# Substitutions in an antibody Fv against a FeoA-like protein

The target, a ferrous iron transporter FeoA-like domain-containing protein from the Bacteroidota/Chlorobiota group: MIVPLTTTKIGEQVRVSCLNCTSEDTCRLQELGCVEGATGTVVSNQKNIILQVGECRLAITHPLAMNILVEPVSKKK

The starting Fv: VH: QVQLQQWGAGLLKPSETLSLTCAVYGGSSRHQLSSWIRQPPGKGLEWIGEINQSGSTNYNPSLKSRVTMSVDTSKNQFSLKVSSVTAADTAVYFCARADADKGVNFVWGKGTTVTVSS VL: QSVLTQPPSASGTPGQRVSISCSGSSSNIGDTGVWWYQQLPGTAPKLLIFVNNLRPSGVPDRFSGSKSGTSASLAISGLRSEDEADYYCAAGDLTLDAEVFGTGTKVTVL

Here is the predicted structure of the unmutated complex.
């Protein structure tokens, strides 16, 4: 099930689903490490959503995060 | 499937505080993002703000000084207060919640008409 | 803030295609995704389109969205009488750190 990043829980692992990458805003997300197929962990969902991808943490504002779709993955680990 | 039920006082005098509550039935156990939107009579939609399950808020900058939102996770409810109301706050107030069970959707309540008398 | 501009009205006959524009800026439509809502008379809004051109489950494919630069468009093909409603665009605004709605478009089916 694909959902907005804003609807995820702290500690949740997600796979980024790149939506219709026909705009400059999608390319900017890719430059920040939010590439399609990347997996990350939701570290925080307060003022900003903090998504950790590999060793990097990305701070994403809520207005932008509503437009980032993710697929929650199993919590096994 | 998510269903929303909202309630609160619909008739206020100037300077009073508007207080509305929205209860959520069903839906995902996923992180819950909840919103309030209002619509003055015959006019368009205005986003008031949003609150997540941990109580973190983002408010419309034009309303931020008068708006407070809260969440009661034990009751699956969220609330809106708008202080110091005037006739400009007369509107239908909608609550809305992300519905992750049906993919990407936002489910809206039926609205509560709030009238601020002059 | 009402920073997204839409035409106040649009009309067509059954079977025609109607398009609704939504004009914004680099801080909203240019950098975020566009969402479209349908509001039937006397009812709450319903999501039609999210993230520029995606449809929620249950929304017919005769509704389509597009975005170019700082502008977006909703198209309704095969217009039906039940499509008579108000339509709103919405987007996140990165400067305001807020969601903003369009001014709304009333679609009339003649």
């Amino acid at each position: 099930m694909i959902v907005p990043l804003t609807t995820t829980k702290i500690g949740e692992q997600v796979r980024v689903s790149c939506l219709n990458c026909t705009s400059e805003d999608t390319c900017r997300l890719q430059e920040l490490g939010c590439v399609e197929g990347a997996t990350g962990t939701v570290v925080s969902n307060q003022k900003n959503i903090i998504l950790q991808v590999g060793e990097c943490r990305l701070a994403i504002t809520h207005p932008l995060a509503m437009n980032i779709l993710v697929e929650p993955v199993s919590k096994k680990k | 499937q998510v269903q929303l039920q909202q309630w609160g006082a619909g008739l206020l005098k100037p300077s009073e505080t508007l207080s509305l509550t929205c209860a959520v039935y069903g839906g995902s156990s996923r992180h819950q993002l909840s919103s309030w939107i209002r619509q003055p009579p015959g006019k368009g939609l205005e986003w008031i703000g949003e609150i997540n399950q941990s109580g973190s808020t983002n408010y419309n900058p034009s309303l931020k000084s008068r708006v407070t939102m809260s969440v009661d996770t034990s009751k699956n409810q969220f609330s809106l207060k708008v202080s110091s109301v005037t006739a400009a706050d007369t509107a239908v107030y909608f609550c809305a919640r992300a519905d992750a069970d049906k993919g990407v959707n936002f489910v809206w309540g039926k609205g509560t008409t709030v009238t601020v008398s002059s | 803030q009402s920073v997204l501009t839409q035409p106040p009205s649009a009309s067509g006959t059954p079977g025609q295609r109607v398009s609704i524009s939504c004009s914004g800026s680099s801080s909203n439509i240019g950098d975020t995704g566009v969402w479209w809502y349908q509001q039937l008379p006397g009812t709450a809004p319903k999501l039609l389109i999210f993230v520029n051109n995606l449809r929620p489950s249950g929304v017919p494919d005769r509704f389509s969205g597009s975005k170019s630069g700082t502008s977006a468009s909703l198209a309704i093909s095969g217009l039906r009488s039940e499509d008579e409603a108000d339509y709103y665009c919405a987007a996140g605004d990165l400067t305001l750190d807020a969601e903003v709605f369009g001014t709304g478009t009333k679609v009339t089916v003649l």

The site spans the target's N-terminal stretch (Val3 to Glu12), Asn45 to Lys47, and a helix containing His62 to Asn67. Binder residues are marked VH or VL and numbered sequentially along each chain; unmarked residues are the target's. Each variant is compared with its parent, the best design so far. All structures and outcomes are computed, and none is confirmed by experiment.

## VH Arg30→Ser/VL Gly33→Tyr

What happens to binding in this variant? It likely falls sharply. In the parent, VH Arg30 forms a salt bridge with Glu12, and the VL Gly33 backbone hydrogen-bonds to Asn67. The variant cannot be placed reliably; lost charge, added bulk or both could be responsible.

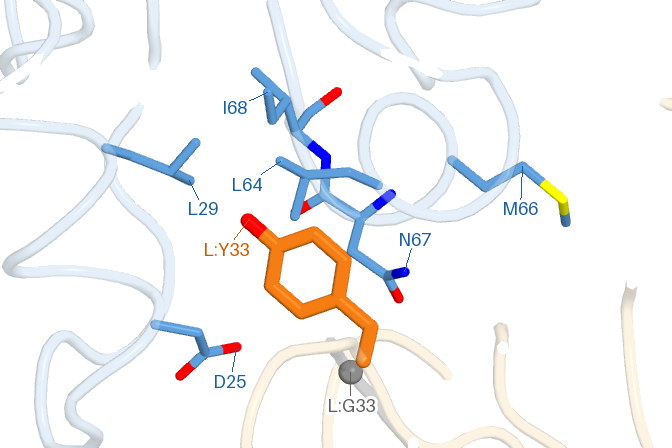
VL Gly33→Tyr on the parent's pose near Leu64 and Asn67, with the old residue gray, the new orange and the target blue. These views use one predicted model apiece and draw its polar contacts as dashes; a bond that most other predictions lack is treated as absent in the text.

## VL Gly30→Arg/VL Thr32→Pro

How does this pair affect complex formation? It is predicted to be strongly disfavoured. VL Gly30 has no stable contact, and VL Thr32 only grazes the helix. No dependable pose emerges, perhaps because losing glycine or adding proline distorts CDR-L1.

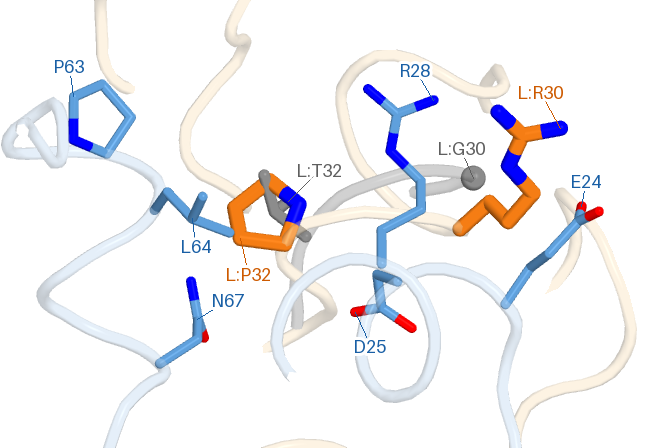
VL Gly30→Arg/VL Thr32→Pro on the parent's pose near Asp25, Pro63 and Leu64.

## VL Asp31→Arg

Is this a downgrade from the parent? No, it is a predicted upgrade. Aspartate merely brushes Leu64, whereas the longer, positive arginine forms a salt bridge with Asp25. This variant becomes the parent.

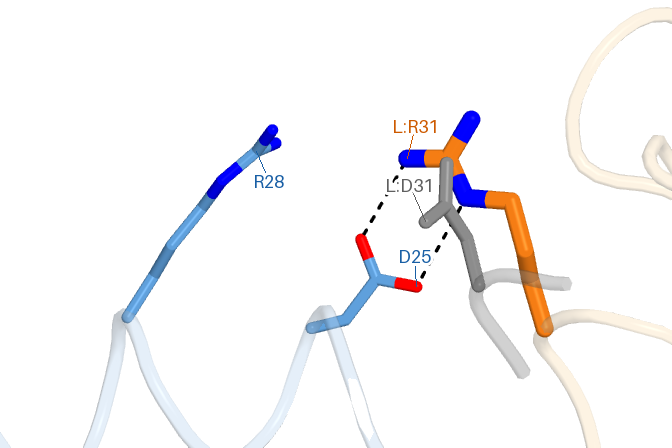
VL Asp31→Arg beside Asp25 and Arg28.

## VL Val51→His

Would histidine compromise the binder's hold? Yes, it probably would. Valine rests against Asn67 and Leu69. Histidine keeps both contacts and adds hydrogen bonds to Asn67, so the contacts do not explain the decline. Burying a polar ring may be costly.

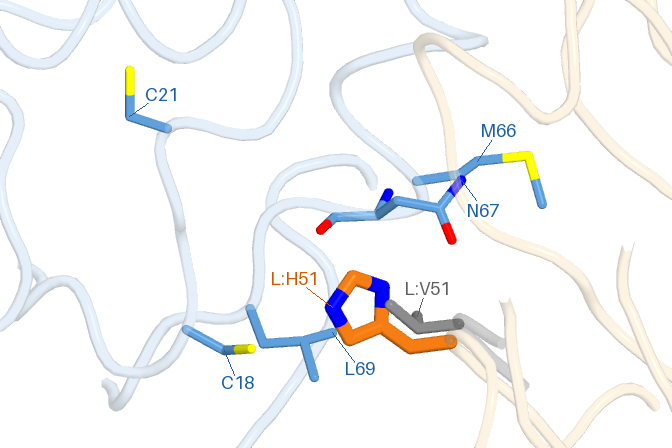
VL Val51→His beside Asn67 and Leu69.

## VH Glu50→Thr

What happens to binding with threonine here? It likely stays put, and the parent is kept. The shorter side chain loses the hydrogen bond to His62. New packing, of VH Asn58 against His62 and VH Leu33 against Thr7, may compensate.

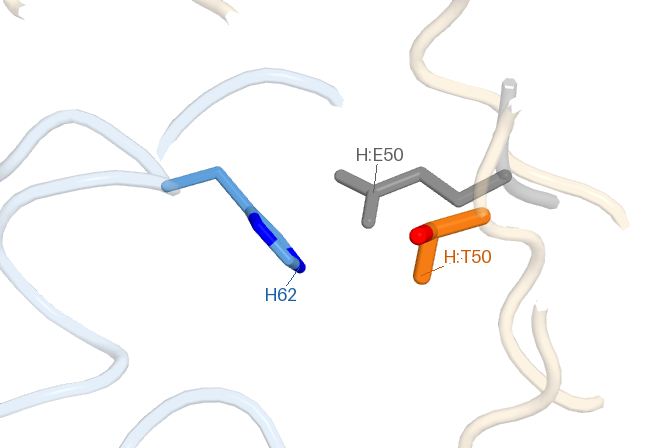
VH Glu50→Thr beside His62.

## VL Phe50→Thr

How does complex formation respond to this framework substitution? It is predicted to be disfavoured. Phenylalanine lies against Leu69, while threonine makes no lasting contact, suggesting that this strand residue benefits from hydrophobic cover.

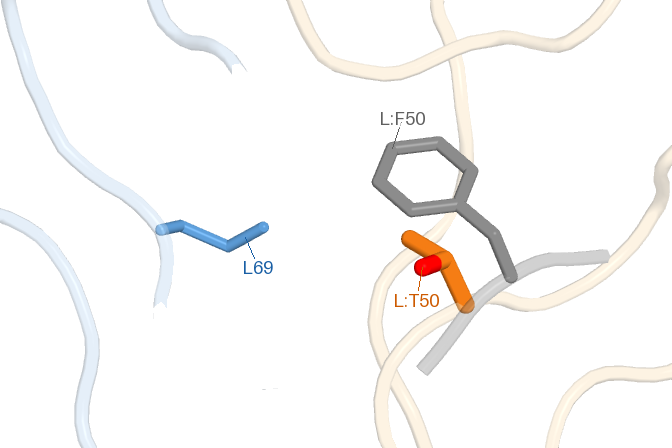
VL Phe50→Thr beside Leu69.

## VL Ala98→Val

Should this count as a downgrade? No, it is modelled as a lateral move and is not kept. Both side chains only skim Pro63, so the extra bulk apparently finds nothing to grip.

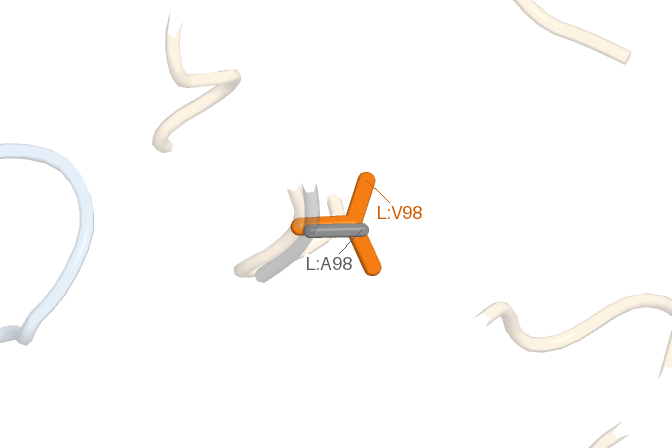
VL Ala98→Val, with no target residue close enough to draw.

## VL Gly33→Ala

Would alanine loosen the hold? Unlikely; it probably stays the same. The new methyl group meets Asn67, while VH Ala100 loses contact with Val3, possibly an even trade. The parent stands.

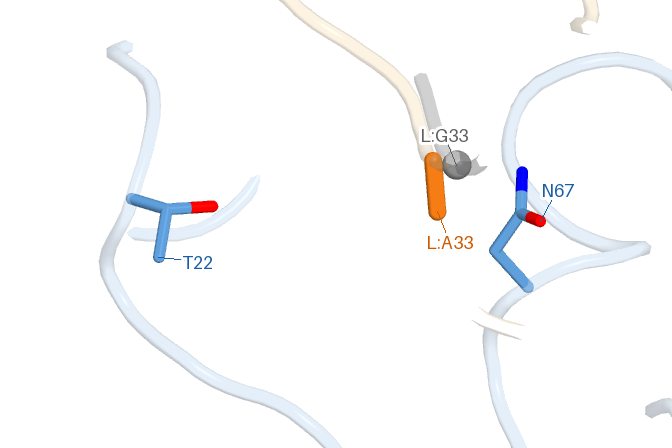
VL Gly33→Ala beside Thr22 and Asn67.

## VH Thr57→Val/VL Arg31→Gln

What do these substitutions do to binding? It likely goes down. VH position 57 stays in marginal contact with Lys47, but neutral VL Gln31 gives up the salt bridge to Asp25. That loss is the likelier cause, though neither substitution is tested alone.

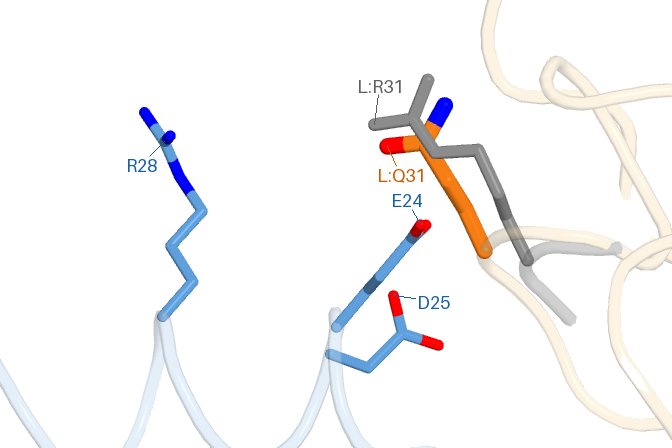
VL Arg31→Gln beside Glu24, Asp25 and Arg28.

## VL Glu99→Tyr

What does tyrosine here mean for complex formation? It is predicted to be favoured. Glutamate hardly reaches Pro63 and Met66, whereas the uncharged tyrosine settles against both nonpolar side chains and hydrogen-bonds to the His62 backbone. The substitution is carried forward.

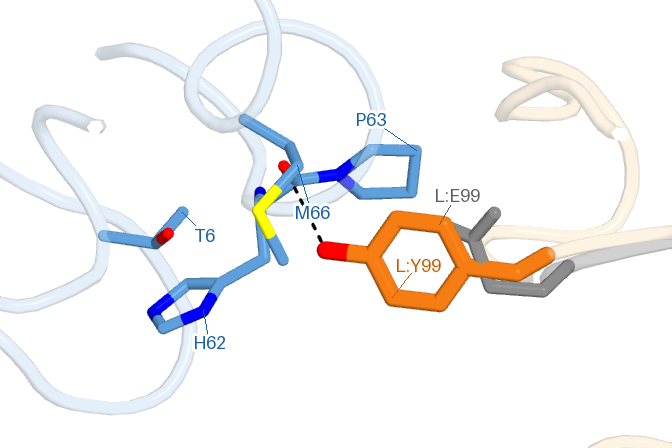
VL Glu99→Tyr beside His62, Pro63 and Met66.

## VH Asn58→Ser/VL Thr32→Arg

Is this pair a downgrade? Yes, a large one is predicted. VH Asn58 lightly touches Gln46, Lys47 and His62, and VL Thr32 skirts the helix. The variant has no reliable pose. Arginine may crowd the helix, but its effect is not isolated.

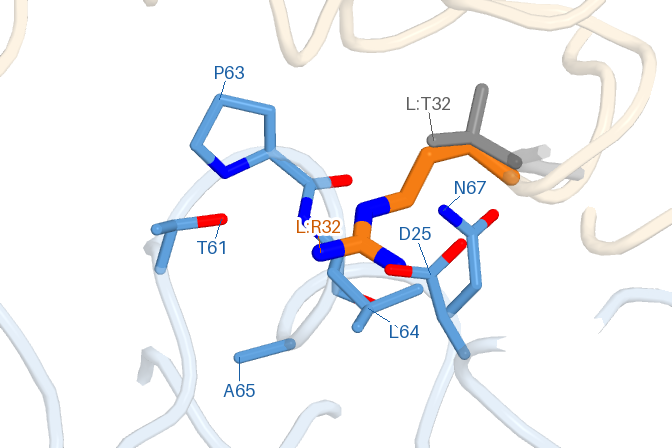
VL Thr32→Arg on the parent's pose near Pro63, Leu64 and Asn67.

## VL Tyr99→Gln

Would glutamine compromise the hold? Unlikely; little change is expected, although the His62 hydrogen bond and close packing against Pro63 and Met66 disappear. Tyrosine's advantage over glutamate may therefore come largely from removing a negative charge. The parent keeps tyrosine.

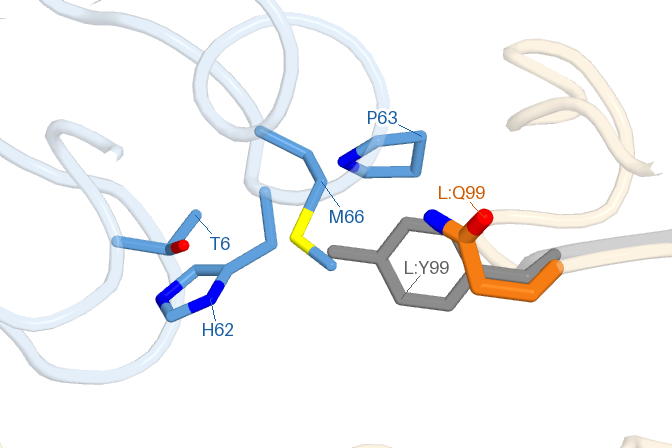
VL Tyr99→Gln beside His62, Pro63 and Met66.

## VH Asn58→Gln/VL Gly33→Ala

Where does binding go in this variant? It likely stays level. VH Gln58 leans on His62 and VL Ala33 on Asn67, firming up faint contacts without evident benefit. Neither is kept.

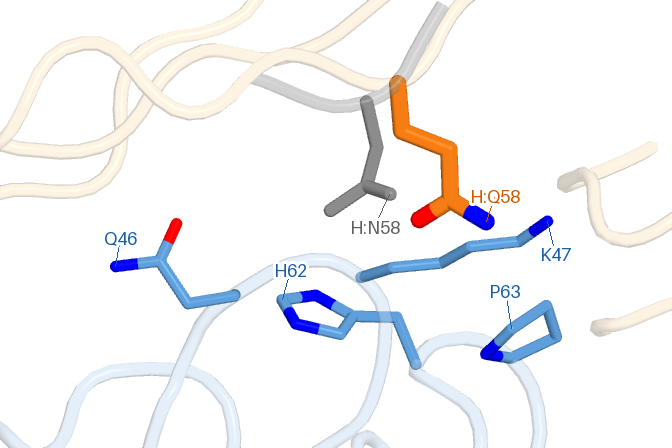
VH Asn58→Gln beside Gln46, Lys47 and His62.

## VH Ala98→Phe/VL Leu54→Lys

How does complex formation fare with these two? It is predicted to be favoured. VH Ala98 scarcely reaches Thr7, while phenylalanine covers Val3, Pro4 and Thr7. VL Lys54 turns glancing contacts with Cys18 and Leu69 into packing. Either could supply the gain, and both enter the parent.

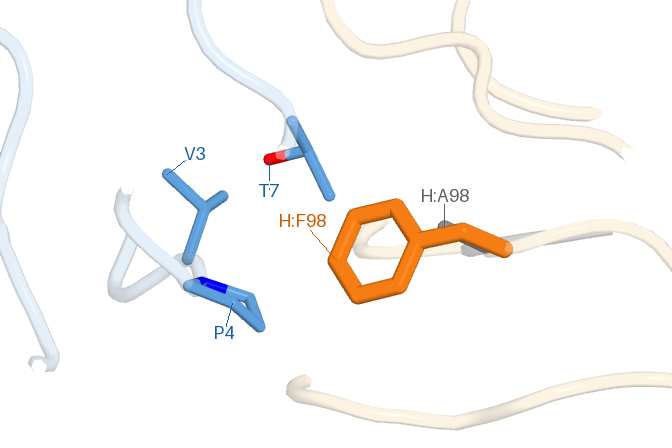
VH Ala98→Phe beside Val3, Pro4 and Thr7.

## VH His31→Val/VL Leu94→Ile

Is this a step down from the parent? Yes, it is predicted to be. VH His31 contacts Val3, Thr7, Thr8 and Pro72 and hydrogen-bonds to Glu12; valine retains only Thr7. VL Ile94 keeps Leu64 but loses Pro63. Both losses may contribute.

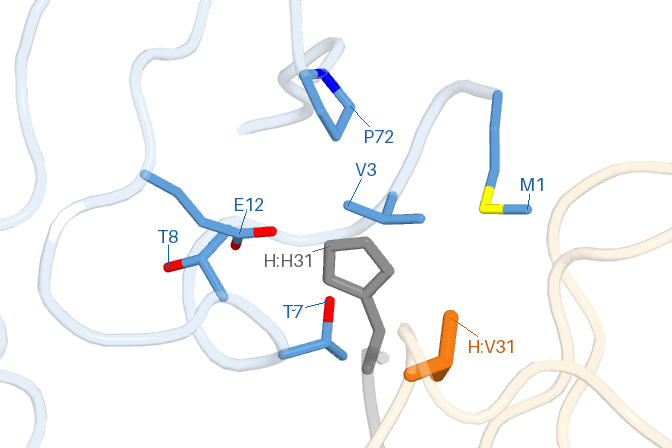
VH His31→Val beside Thr7, Thr8 and Glu12.

## VH Phe98→Arg/VL Gly92→Ser

Would this pair weaken the hold? Yes, a severe weakening is predicted. VH Arg98 keeps Thr7 but loses Val3 and Pro4, a nonpolar patch probably ill suited to charge. VL Ser92 adds hydrogen bonds to Asn67 and the Pro63 backbone, while VH His31 loses much of its packing. The two effects cannot be separated.

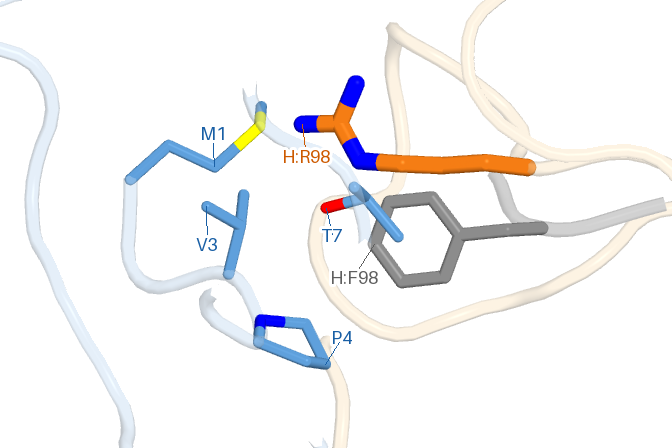
VH Phe98→Arg beside Val3, Pro4 and Thr7.

## VL Gly92→Trp

What happens to binding with tryptophan here? It likely drops steeply. Glycine just brushes Pro63; tryptophan presses against His62, Pro63 and Met66. Meanwhile VH Phe106 loses Met66, VL Leu94 loses Leu64, and VL Tyr99 loses its hydrogen bond, suggesting that the ring pries its neighbours off the helix.

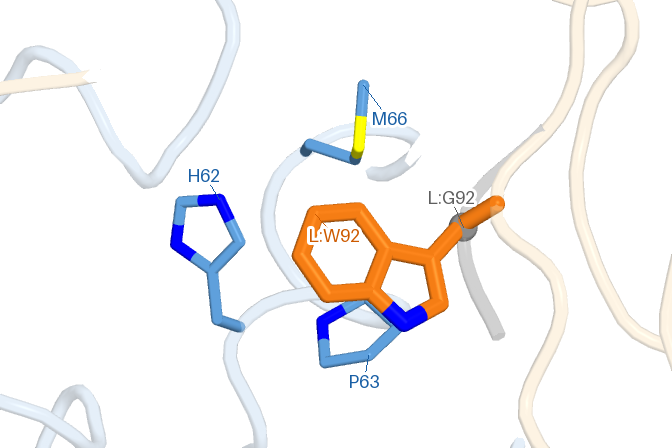
VL Gly92→Trp beside His62, Pro63 and Met66.

## What the target asks of a binder

The best design carries VH Ala98→Phe/VL Asp31→Arg/VL Leu54→Lys/VL Glu99→Tyr and is predicted to bind far better than the start.

Its sequence: VH: QVQLQQWGAGLLKPSETLSLTCAVYGGSSRHQLSSWIRQPPGKGLEWIGEINQSGSTNYNPSLKSRVTMSVDTSKNQFSLKVSSVTAADTAVYFCARFDADKGVNFVWGKGTTVTVSS VL: QSVLTQPPSASGTPGQRVSISCSGSSSNIGRTGVWWYQQLPGTAPKLLIFVNNKRPSGVPDRFSGSKSGTSASLAISGLRSEDEADYYCAAGDLTLDAYVFGTGTKVTVL

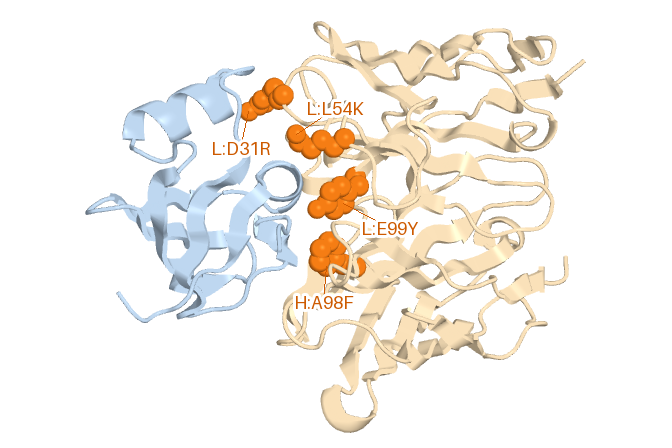
The final complex, with the target pale blue, the binder pale orange and side chains that differ from the start as orange spheres.

Along the N-terminal stretch, the predictions favour an aromatic ring at VH 98 over Val3 and Pro4, with VH Arg30 and VH His31 engaging Glu12, although this evidence comes from paired substitutions. They also favour a positive side chain at VL 31 facing Asp25, and hydrophobic VL Phe50 and VL Val51 against Leu69, where VL Lys54 also packs.

At the helix, the favoured design keeps VH Phe106 and VL Trp35 on Met66, VL Leu94 on Pro63 and Leu64, and an uncharged residue at VL 99. The predictions argue against bulk at VL 92 and, less certainly, against replacing VL Thr32 or enlarging VL 33 much beyond alanine. Extra contacts alone do not ensure a predicted gain, particularly when they displace existing ones.